A nanobody against a bacterial HEPN domain-containing protein

A tryptophan on one of the target's helices was the landmark of this site, its indole met by several nanobody side chains. The target was a bacterial HEPN domain-containing protein. All structures and binding effects described here were computed, not measured.

Target sequence: MKTPYQKLLKEGKIKIHHASAEEIKDVLKIADRDIGFAKSAIAYDWDWAFNIAYNAALSASRAYMYREGYRPASAESHKTVWSFMLLALPKEHHDRSHFFNRMRIKRNSNLYDHAGLISETEGRQIIRSAEKHIAAIKKLI

Starting nanobody: EVQLVESGGGLVQTGDSLRLSCAASGSTFPPLYMAWFRQAPGKQRELVARVTLRGSTIYADFAKVRFTISRDTAKQTVYLQMSSLRPEDTAVYYCAVITRRNLYWGQGTQVTVSS

Predicted structure:
């Protein structure tokens, strides 16, 4: 009833996690650091900029999961993070959560099957989206 | 999972050379992309160079002439050969890799170039 996350818990995709305020703050610092790196990389390598910005958004989302009392069962389970964010965030942020899930799929398919296919436009778009996401998360925490 | 261990940093004088190494362990597949980034005091971390599994390289403008990135895929190791070092190259140098699943960062190695 109070936890819309019951399916994810029952499937073992997330676990209860009692994060401290300091732990949450530290994870957000990783997101801030990484978005800065993505902005540096976009001038030279769109694949790197894309992946770093994606990771920044993922880290901010993990901080929100911690604030909600959970963590992913596996650090490599990116799909679970985006599924959680769709359940946890107000509707006004759902489009961005769907966007990052599409970027997860694109990363997995295009980077490893067709390396070098991230365009400058795509790299700049994910950077902007990650900045908005990080800012939104900071307001909600 | 994947662990990155950088080495080769240190204190050198202007004009010296250094070779940085970063070994990736814990992966069953070679990293697709390997890179060096650096972060000087008070500045943001910036790309120095990267190399793909197929050997394609990109360099930042400041690195194009003086630095060479290479990799040994059998050892899962990336190198940065730095020549004609200048005080402005003083920074913590970080290894980064992209694998099939994730992006990983090393802990960094300090390079200090004195006058």
């Amino acid at each position: 009833m109070k936890t819309p996350y019951q399916k994810l818990l029952k499937e073992g995709k997330i676990k209860i996690h009692h994060a401290s305020a300091e732990e949450i703050k530290d994870v957000l610092k990783i997101a801030d650091r990484d978005i800065g790196f993505a902005k540096s990389a976009i001038a030279y390598d769109w694949d790197w900029a894309f992946n770093i910005a994606y990771n920044a958004a993922l880290s901010a989302s993990r901080a929100y999961m911690y604030r909600e009392g959970y963590r992913p069962a596996s650090a490599e389970s990116h799909k679970t993070v985006w599924s959680f964010m769709l359940l946890a965030l107000p509707k006004e942020h759902h489009d961005r959560s769907h966007f990052f899930n599409r970027m997860r799929i694109k990363r997995n398919s295009n980077l490893y099957d067709h390396a070098g296919l991230i365009s400058e436009t795509e790299g700049r778009q994910i950077i902007r989206s990650a900045e908005k996401h990080i800012a939104a998360i900071k307001k909600l925490i | 999972e994947v662990q990155l261990v950088e080495s080769g940093g240190g204190l050198v004088q202007t004009g010296d050379s250094l070779r940085l190494s970063c070994a990736a362990s814990g992966s069953t597949f070679p990293p697709l992309y390997m890179a060096w980034f650096r972060q000087a005091p008070g500045k943001q971390r910036e790309l120095v160079a990267r190399v793909t599994l197929r050997g394609s390289t990109i360099y930042a403008d400041f690195a194009k002439v003086r630095f060479t990135i290479s990799r040994d895929t059998a050892k899962q190791t990336v190198y940065l050969q730095m020549s004609s070092l200048r005080p402005e190259d003083t920074a913590v140098y970080y290894c980064a890799v992209i694998t099939r699943r994730n992006l990983y960062w090393g802990q960094g190695t300090q390079v200090t170039v004195s006058s």

Numbering ran sequentially along each chain, not by an antibody scheme. That tryptophan, target Trp48, initially lay against binder Tyr33, Ala35, Phe37, Arg50, Ala96, Ile98 and Leu103. A script chose the substitutions, and each variant was built on and compared with the baseline, the best design so far.

The Arg101→Leu variant was predicted to bind about as tightly as the starting baseline. This CDR3 residue lost its salt bridge to target Glu76 but still rested against it, and its backbone hydrogen bond moved from target Arg107 to His78. The charge pair seemed dispensable, and the baseline stayed.

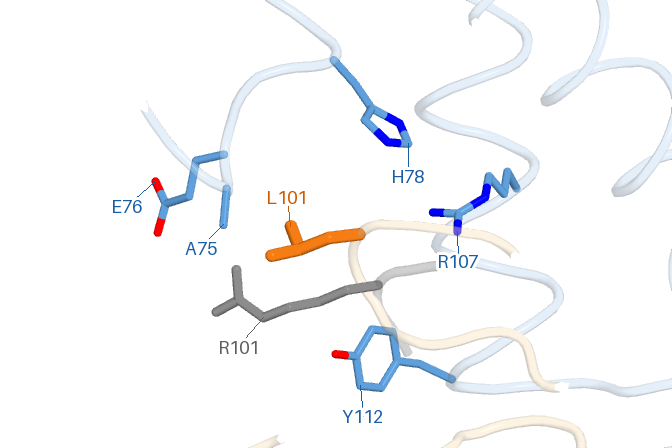
Arg101→Leu, with the old side chain gray, the new one orange, and target Ala75, Glu76, His78, Arg107 and Tyr112 blue. In every panel, a dashed line is a polar contact in that particular model; a bond that most other predictions lack is treated as absent in the text.

Relative to the baseline, Ile58→Leu with Arg101→Trp made the modelled interaction stronger. In CDR2, residue 58 shifted from target Tyr44 to Asp45, while binder Glu46 picked up Tyr44. Trp101 gave up the salt bridge, lay against target Glu76 and hydrogen-bonded through its backbone to His78, much as leucine had. Neither substitution could be credited alone, and both were carried forward.

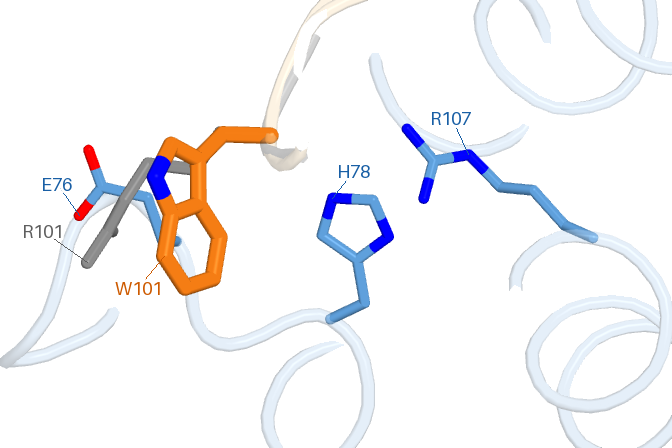
Arg101→Trp near target Glu76, His78 and Arg107, with the old binder laid onto the new pose.

Given Tyr33→Lys, the variant was expected to surpass the baseline. The CDR1 tyrosine's hydrogen bond to target Asp47 became a salt bridge, while packing against target Trp48 and Leu111 and a hydrogen bond to the Asn110 backbone survived. Lysine probably suited the spot because its methylenes could lie along nonpolar surface while its amine reached the carboxylate. This became the baseline.

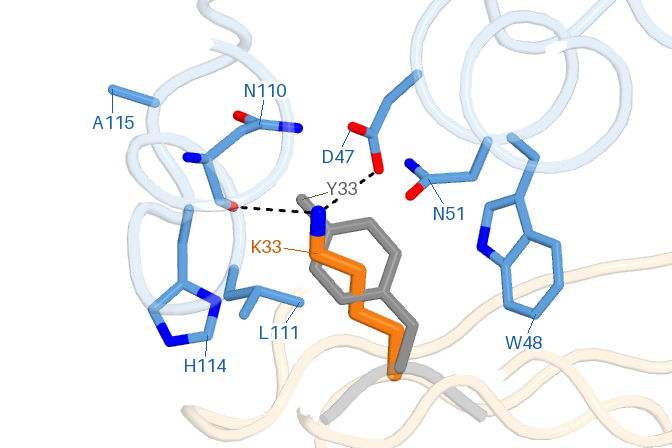
Tyr33→Lys among target Asp47, Trp48, Asn110 and Leu111.

For Thr99→Tyr with Arg100→Gln, the predicted consequence was a large loss of binding. Both original CDR3 residues had hydrogen-bonded through their backbones to target Arg107, and neither replacement held a lasting contact. Binder Lys33 also lost its bond to target Asn110. Since main-chain contacts disappeared, the new side chains may have reshaped the loop. The pair was dropped.

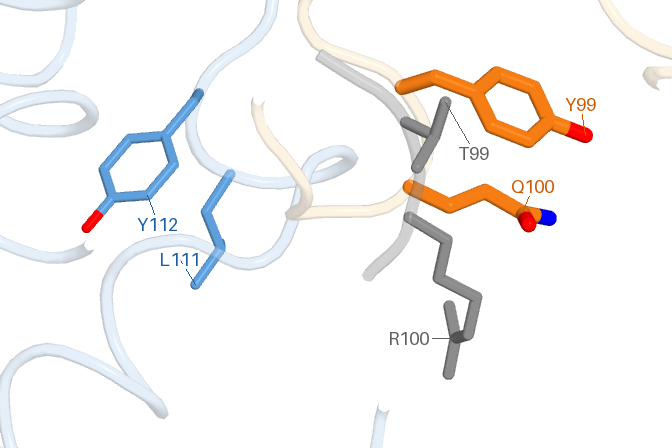
Thr99→Tyr and Arg100→Gln with target Leu111 and Tyr112.

In computed binding, the variant with Arg54→Lys and Ile98→Val was essentially unchanged, and it was not kept. Residue 54 let go of target His114, while valine, a carbon shorter than isoleucine, still reached target Trp48 and Asn51. A slightly smaller branched hydrophobe apparently served at 98.

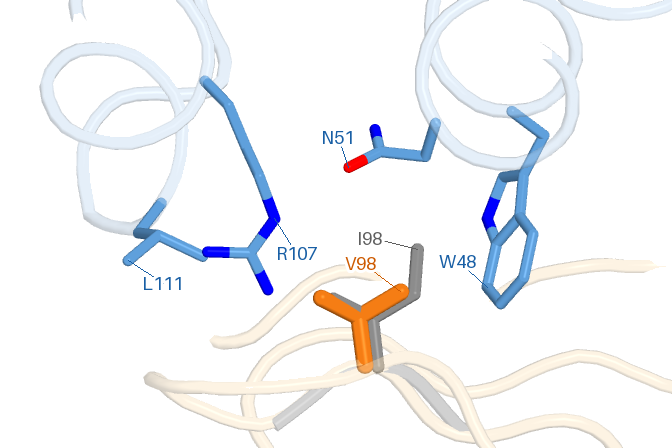
Ile98→Val beside target Trp48, Asn51, Arg107 and Leu111.

Swapping in Phe29→Asn and Leu103→Lys left a far weaker predicted binder, which was discarded. Phe29 had touched target Glu76, and Leu103 had sat against target Ile52 and Asn55. The variant could not be placed reliably on the target, so its contacts were unknown. Burying a charge beside Ile52 was a plausible cost, though inseparable from losing the phenylalanine.

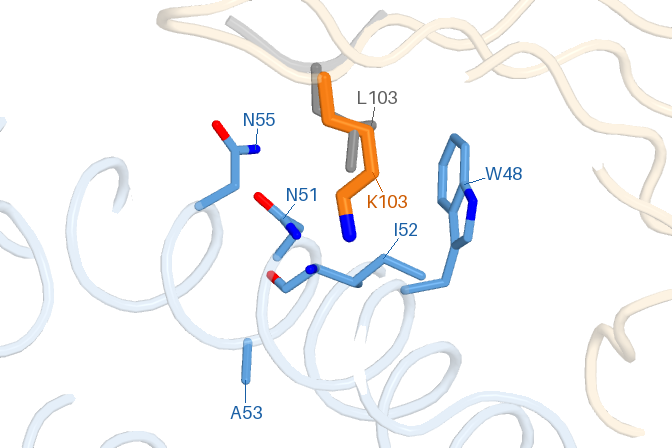
Leu103→Lys near target Trp48, Ile52 and Asn55, with the variant laid onto the earlier design's pose.

The variant combining Asn102→Arg and Leu103→Thr was predicted to bind far less tightly than the baseline. It too lacked a trustworthy pose and was set aside. Asn102 had only grazed target Arg62, Ala75, His78 and Arg107. An arginine might have been repelled in that basic neighborhood, and threonine offered target Ile52 less nonpolar surface than leucine.

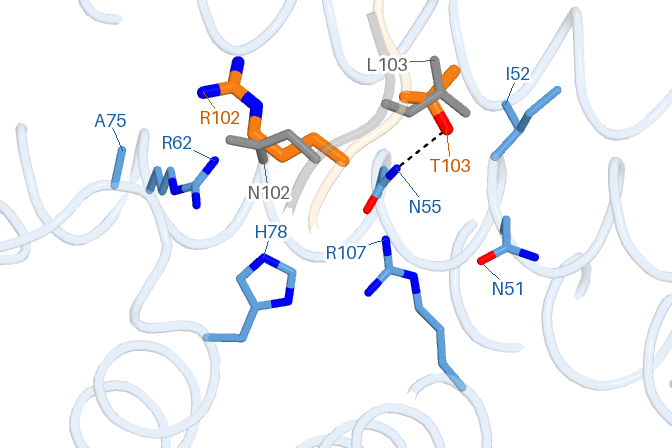
Asn102→Arg and Leu103→Thr with target Ile52, Asn55, Arg62, His78 and Arg107.

Phe29→Trp made the modelled interaction neither appreciably stronger nor weaker. Packing against target Glu76 gave way to a hydrogen bond with it, and a little packing appeared elsewhere. The new bond perhaps only repaid the cost of displacing water from the carboxylate. The baseline kept phenylalanine.

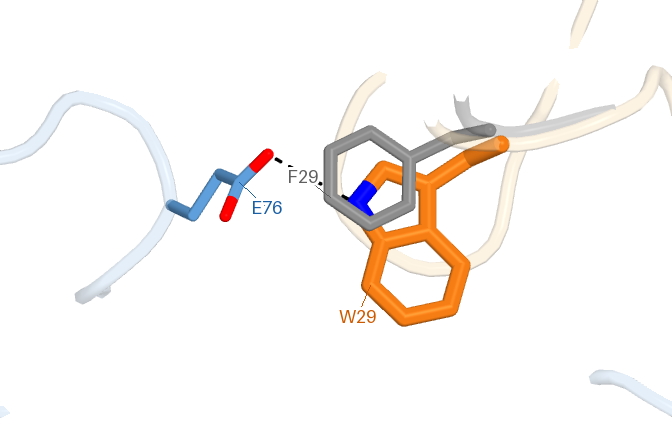
Phe29→Trp beside target Glu76.

With Leu32→Trp and Leu53→Ile, the variant was expected to fall far short of the baseline. Trp32 kept leucine's contacts with target Leu111 and Tyr112 and added a hydrogen bond to the Leu111 backbone, while residue 53 settled closer against Tyr112. However, binder Lys33 lost its hold on target Asn110 and Leu111, suggesting that added bulk had displaced it. Both leucines stayed.

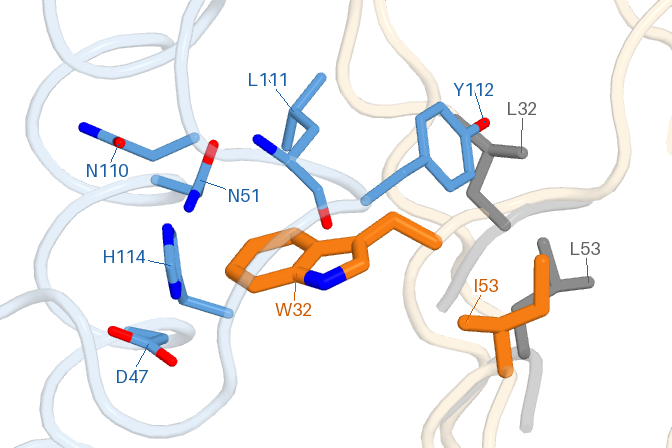
Leu32→Trp and Leu53→Ile with target Asn110, Leu111 and Tyr112.

Arg54→Lys with Thr99→Val brought a large predicted loss and was rejected. Residue 54 moved from target His114 to Asp113, residue 99 lost its backbone bond to target Arg107, and binder Lys33 again slipped from target Asn110 and Leu111. Lys54 had been tolerated earlier, so suspicion fell on valine. It nearly matches threonine in shape but lacks the hydroxyl, which may have organized the loop.

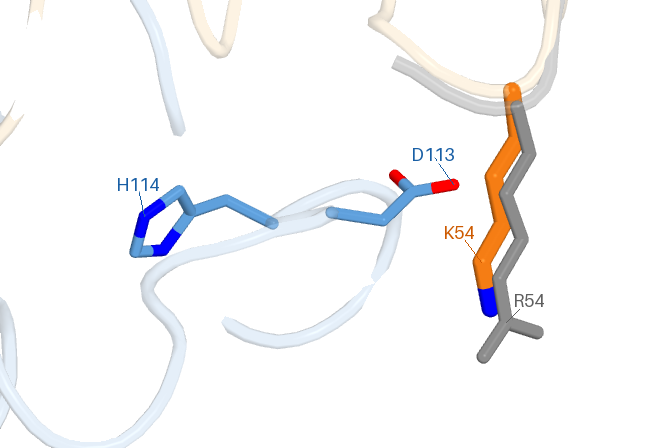
Arg54→Lys beside target Asp113 and His114.

In predicted binding, the variant with Thr52→Arg and Arg54→Lys was improved, and it became the baseline. Thr52 had made no persistent contact, whereas arginine reached target Asp113. Residue 54 left target His114 and merely brushed Asp113. A long cationic side chain plausibly suited this acidic loop residue, although no salt bridge was modelled. Earlier Lys54 variants had shown no gain, which pointed toward Arg52, but it was never tested alone.

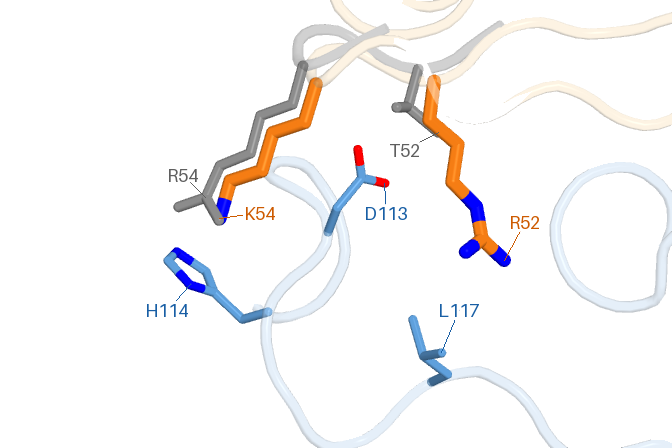
Thr52→Arg and Arg54→Lys with target Asp113, His114 and Leu117.

Introducing Leu32→Ile and Trp101→Arg left a roughly equal predicted binder, so the baseline stood. Isoleucine covered target Leu111 and Tyr112 as leucine had, and arginine kept the packing on target Glu76 and the backbone bond to His78. Together with the earlier leucine at 101, this suggested that the indole was not essential.

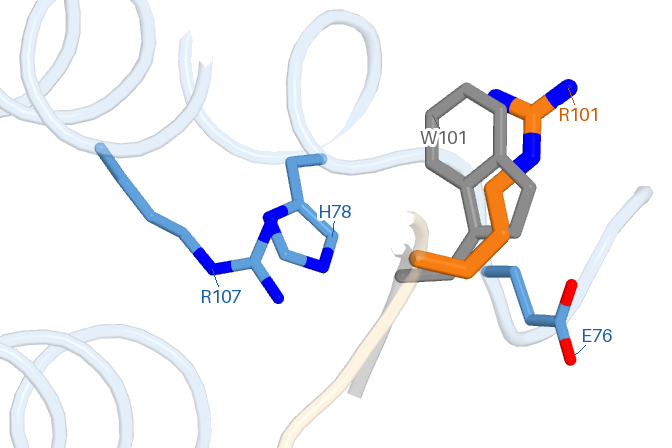
Trp101→Arg near target Glu76, His78 and Arg107.

The variant carrying Leu32→Asn and Tyr59→Asp was computed to bind much less tightly and went no further. Asn32 hydrogen-bonded to the backbone of target Leu111 but no longer covered Tyr112. Residue 59 lost its glancing contact with target Tyr44, and binder Leu58, which in this baseline lay against that ring, came away too. Lost nonpolar packing at either place could have been responsible.

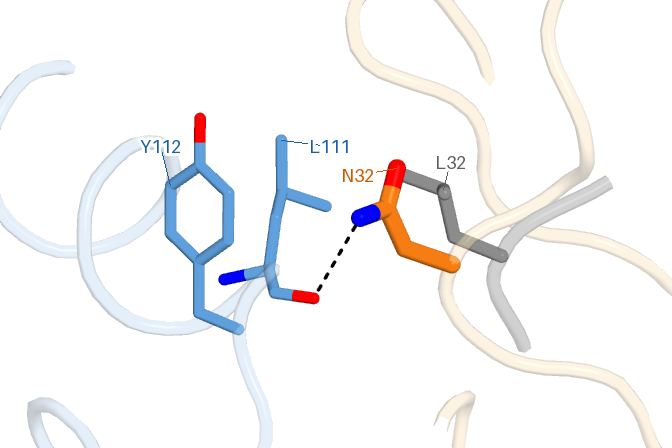
Leu32→Asn beside target Leu111 and Tyr112.

Compared with the baseline, Ile98→Thr with Leu103→Phe made the modelled interaction far weaker. Residue 98 left target Trp48 and Asn51 for Leu111, while Phe103 retained target Ile52 and Asn55 and added Trp48. Binder Lys33 lost target Asn110 and Leu111. A polar group and a larger ring may have disturbed the fit around the indole, and neither was retained.

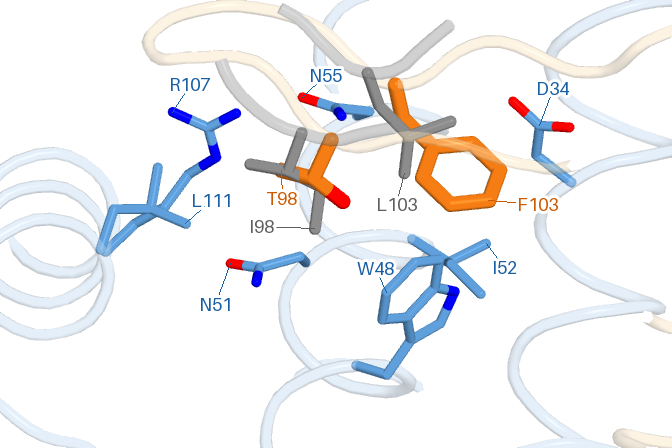
Ile98→Thr and Leu103→Phe among target Trp48, Asn51, Ile52, Asn55 and Leu111.

Given Ile98→His and Arg100→Lys, the variant was expected to bind far more weakly, and the baseline held. Lys100 preserved the backbone bond to target Arg107 and touched Tyr112. His98 contacted target Asn51 and Leu111 but, unlike isoleucine, missed Trp48, as did binder Phe37 now. As with threonine, a polar residue at 98 seemed a poor partner for the indole, though neither case isolated it.

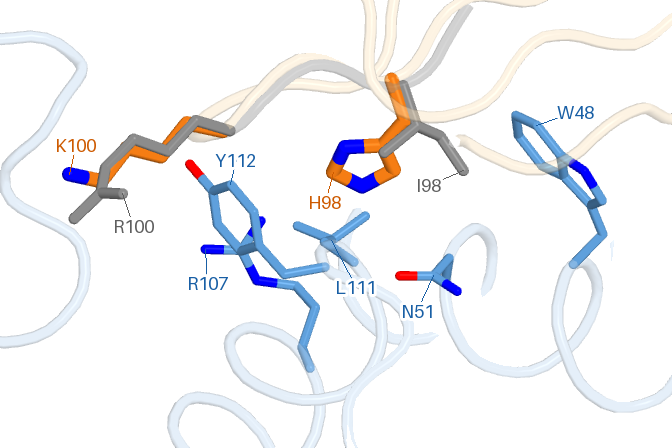
Ile98→His and Arg100→Lys with target Trp48, Asn51, Arg107, Leu111 and Tyr112.

For Arg100→Ser alone, the computed result was a loss of binding, so arginine stayed. The backbone bond to target Arg107 persisted, and the local contacts did not explain the decline. Farther off, binder Arg50 and Arg52 lost packing against target Asp45 and Asp113, respectively, hinting at a small shift in pose.

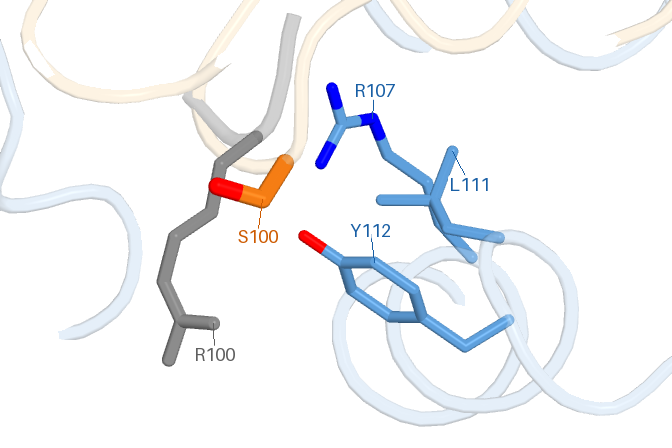
Arg100→Ser near target Arg107, Leu111 and Tyr112.

In modelled binding, the variant with Arg50→Ser and Trp101→Gln was severely impaired and was not adopted. Ser50 still touched target Trp48 but offered Asp45 only a hydrogen bond in place of a salt bridge. Gln101 lost target Glu76 and the backbone bond to His78, only skimming His78 and Arg107. Because position 101 had tolerated other residues, the missing charge at 50 was a reasonable suspect, but both could have contributed.

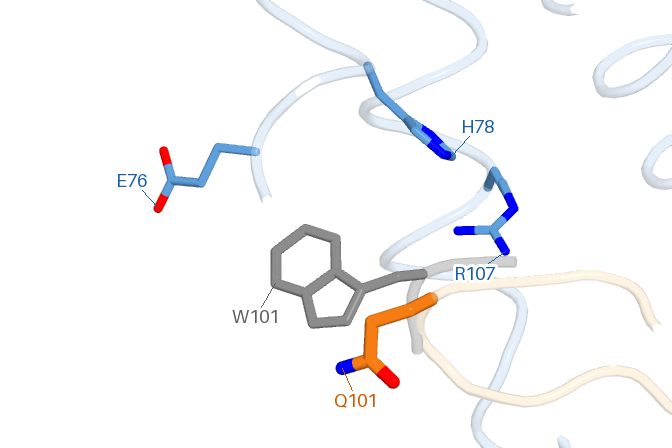
Trp101→Gln near target Glu76, His78 and Arg107.

Swapping in Leu32→Arg left a weaker predicted binder, and leucine was kept. Arginine abandoned target Leu111 and Tyr112 and made only a faint contact with Asp113. Proximity to an acid apparently did not compensate for uncovering that hydrophobic pair.

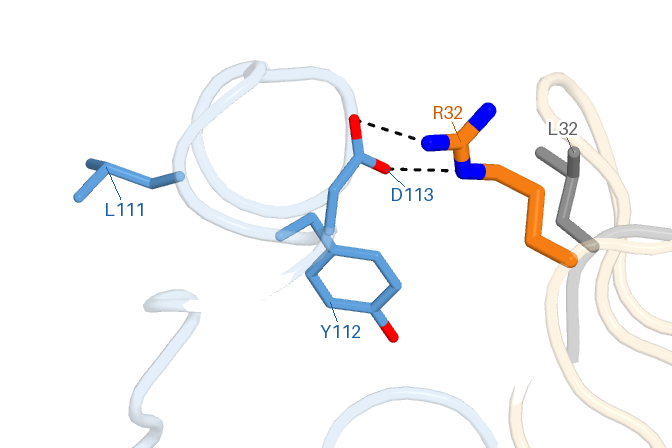
Leu32→Arg with target Leu111, Tyr112 and Asp113.

The best design overall carried Tyr33→Lys, Thr52→Arg, Arg54→Lys, Ile58→Leu and Arg101→Trp. It was predicted to bind far better than the starting nanobody, with a confidently modelled interface.

Final nanobody: EVQLVESGGGLVQTGDSLRLSCAASGSTFPPLKMAWFRQAPGKQRELVARVRLKGSTLYADFAKVRFTISRDTAKQTVYLQMSSLRPEDTAVYYCAVITRWNLYWGQGTQVTVSS

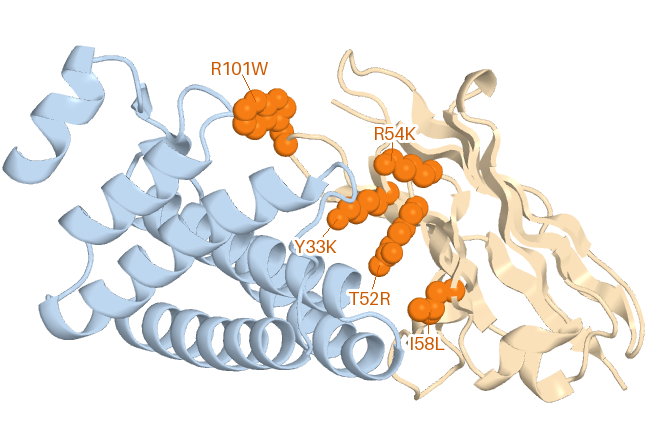
The whole final complex, with the target pale blue, the binder pale orange and side chains that differ from the start as orange spheres.

Taken together, the predictions favored a nonpolar center flanked by positive charges. Binder Ala35, Phe37, Ala96, Ile98, Leu103 and Trp105 covered target Trp48 and Ile52, with isoleucine or valine acceptable at 98. Leucine or isoleucine at binder position 32 suited target Leu111 and Tyr112. Around these, binder Lys33 paired with target Asp47, the one gain traced to a single substitution, while binder Arg50 and Arg52 met target Asp45 and Asp113. In CDR3, Thr99 and Arg100 were preferred, presenting their backbones to target Arg107, whereas position 101 accepted leucine, arginine or tryptophan.

The predictions argued against polar or oversized residues at binder position 32, polar residues at 98, replacement of Arg50, Thr99, Arg100 or Leu103, and a positive charge at 102, though most of that evidence came from paired substitutions. They favored keeping Lys33 seated and the CDR3 backbone engaged over adding contacts at their expense.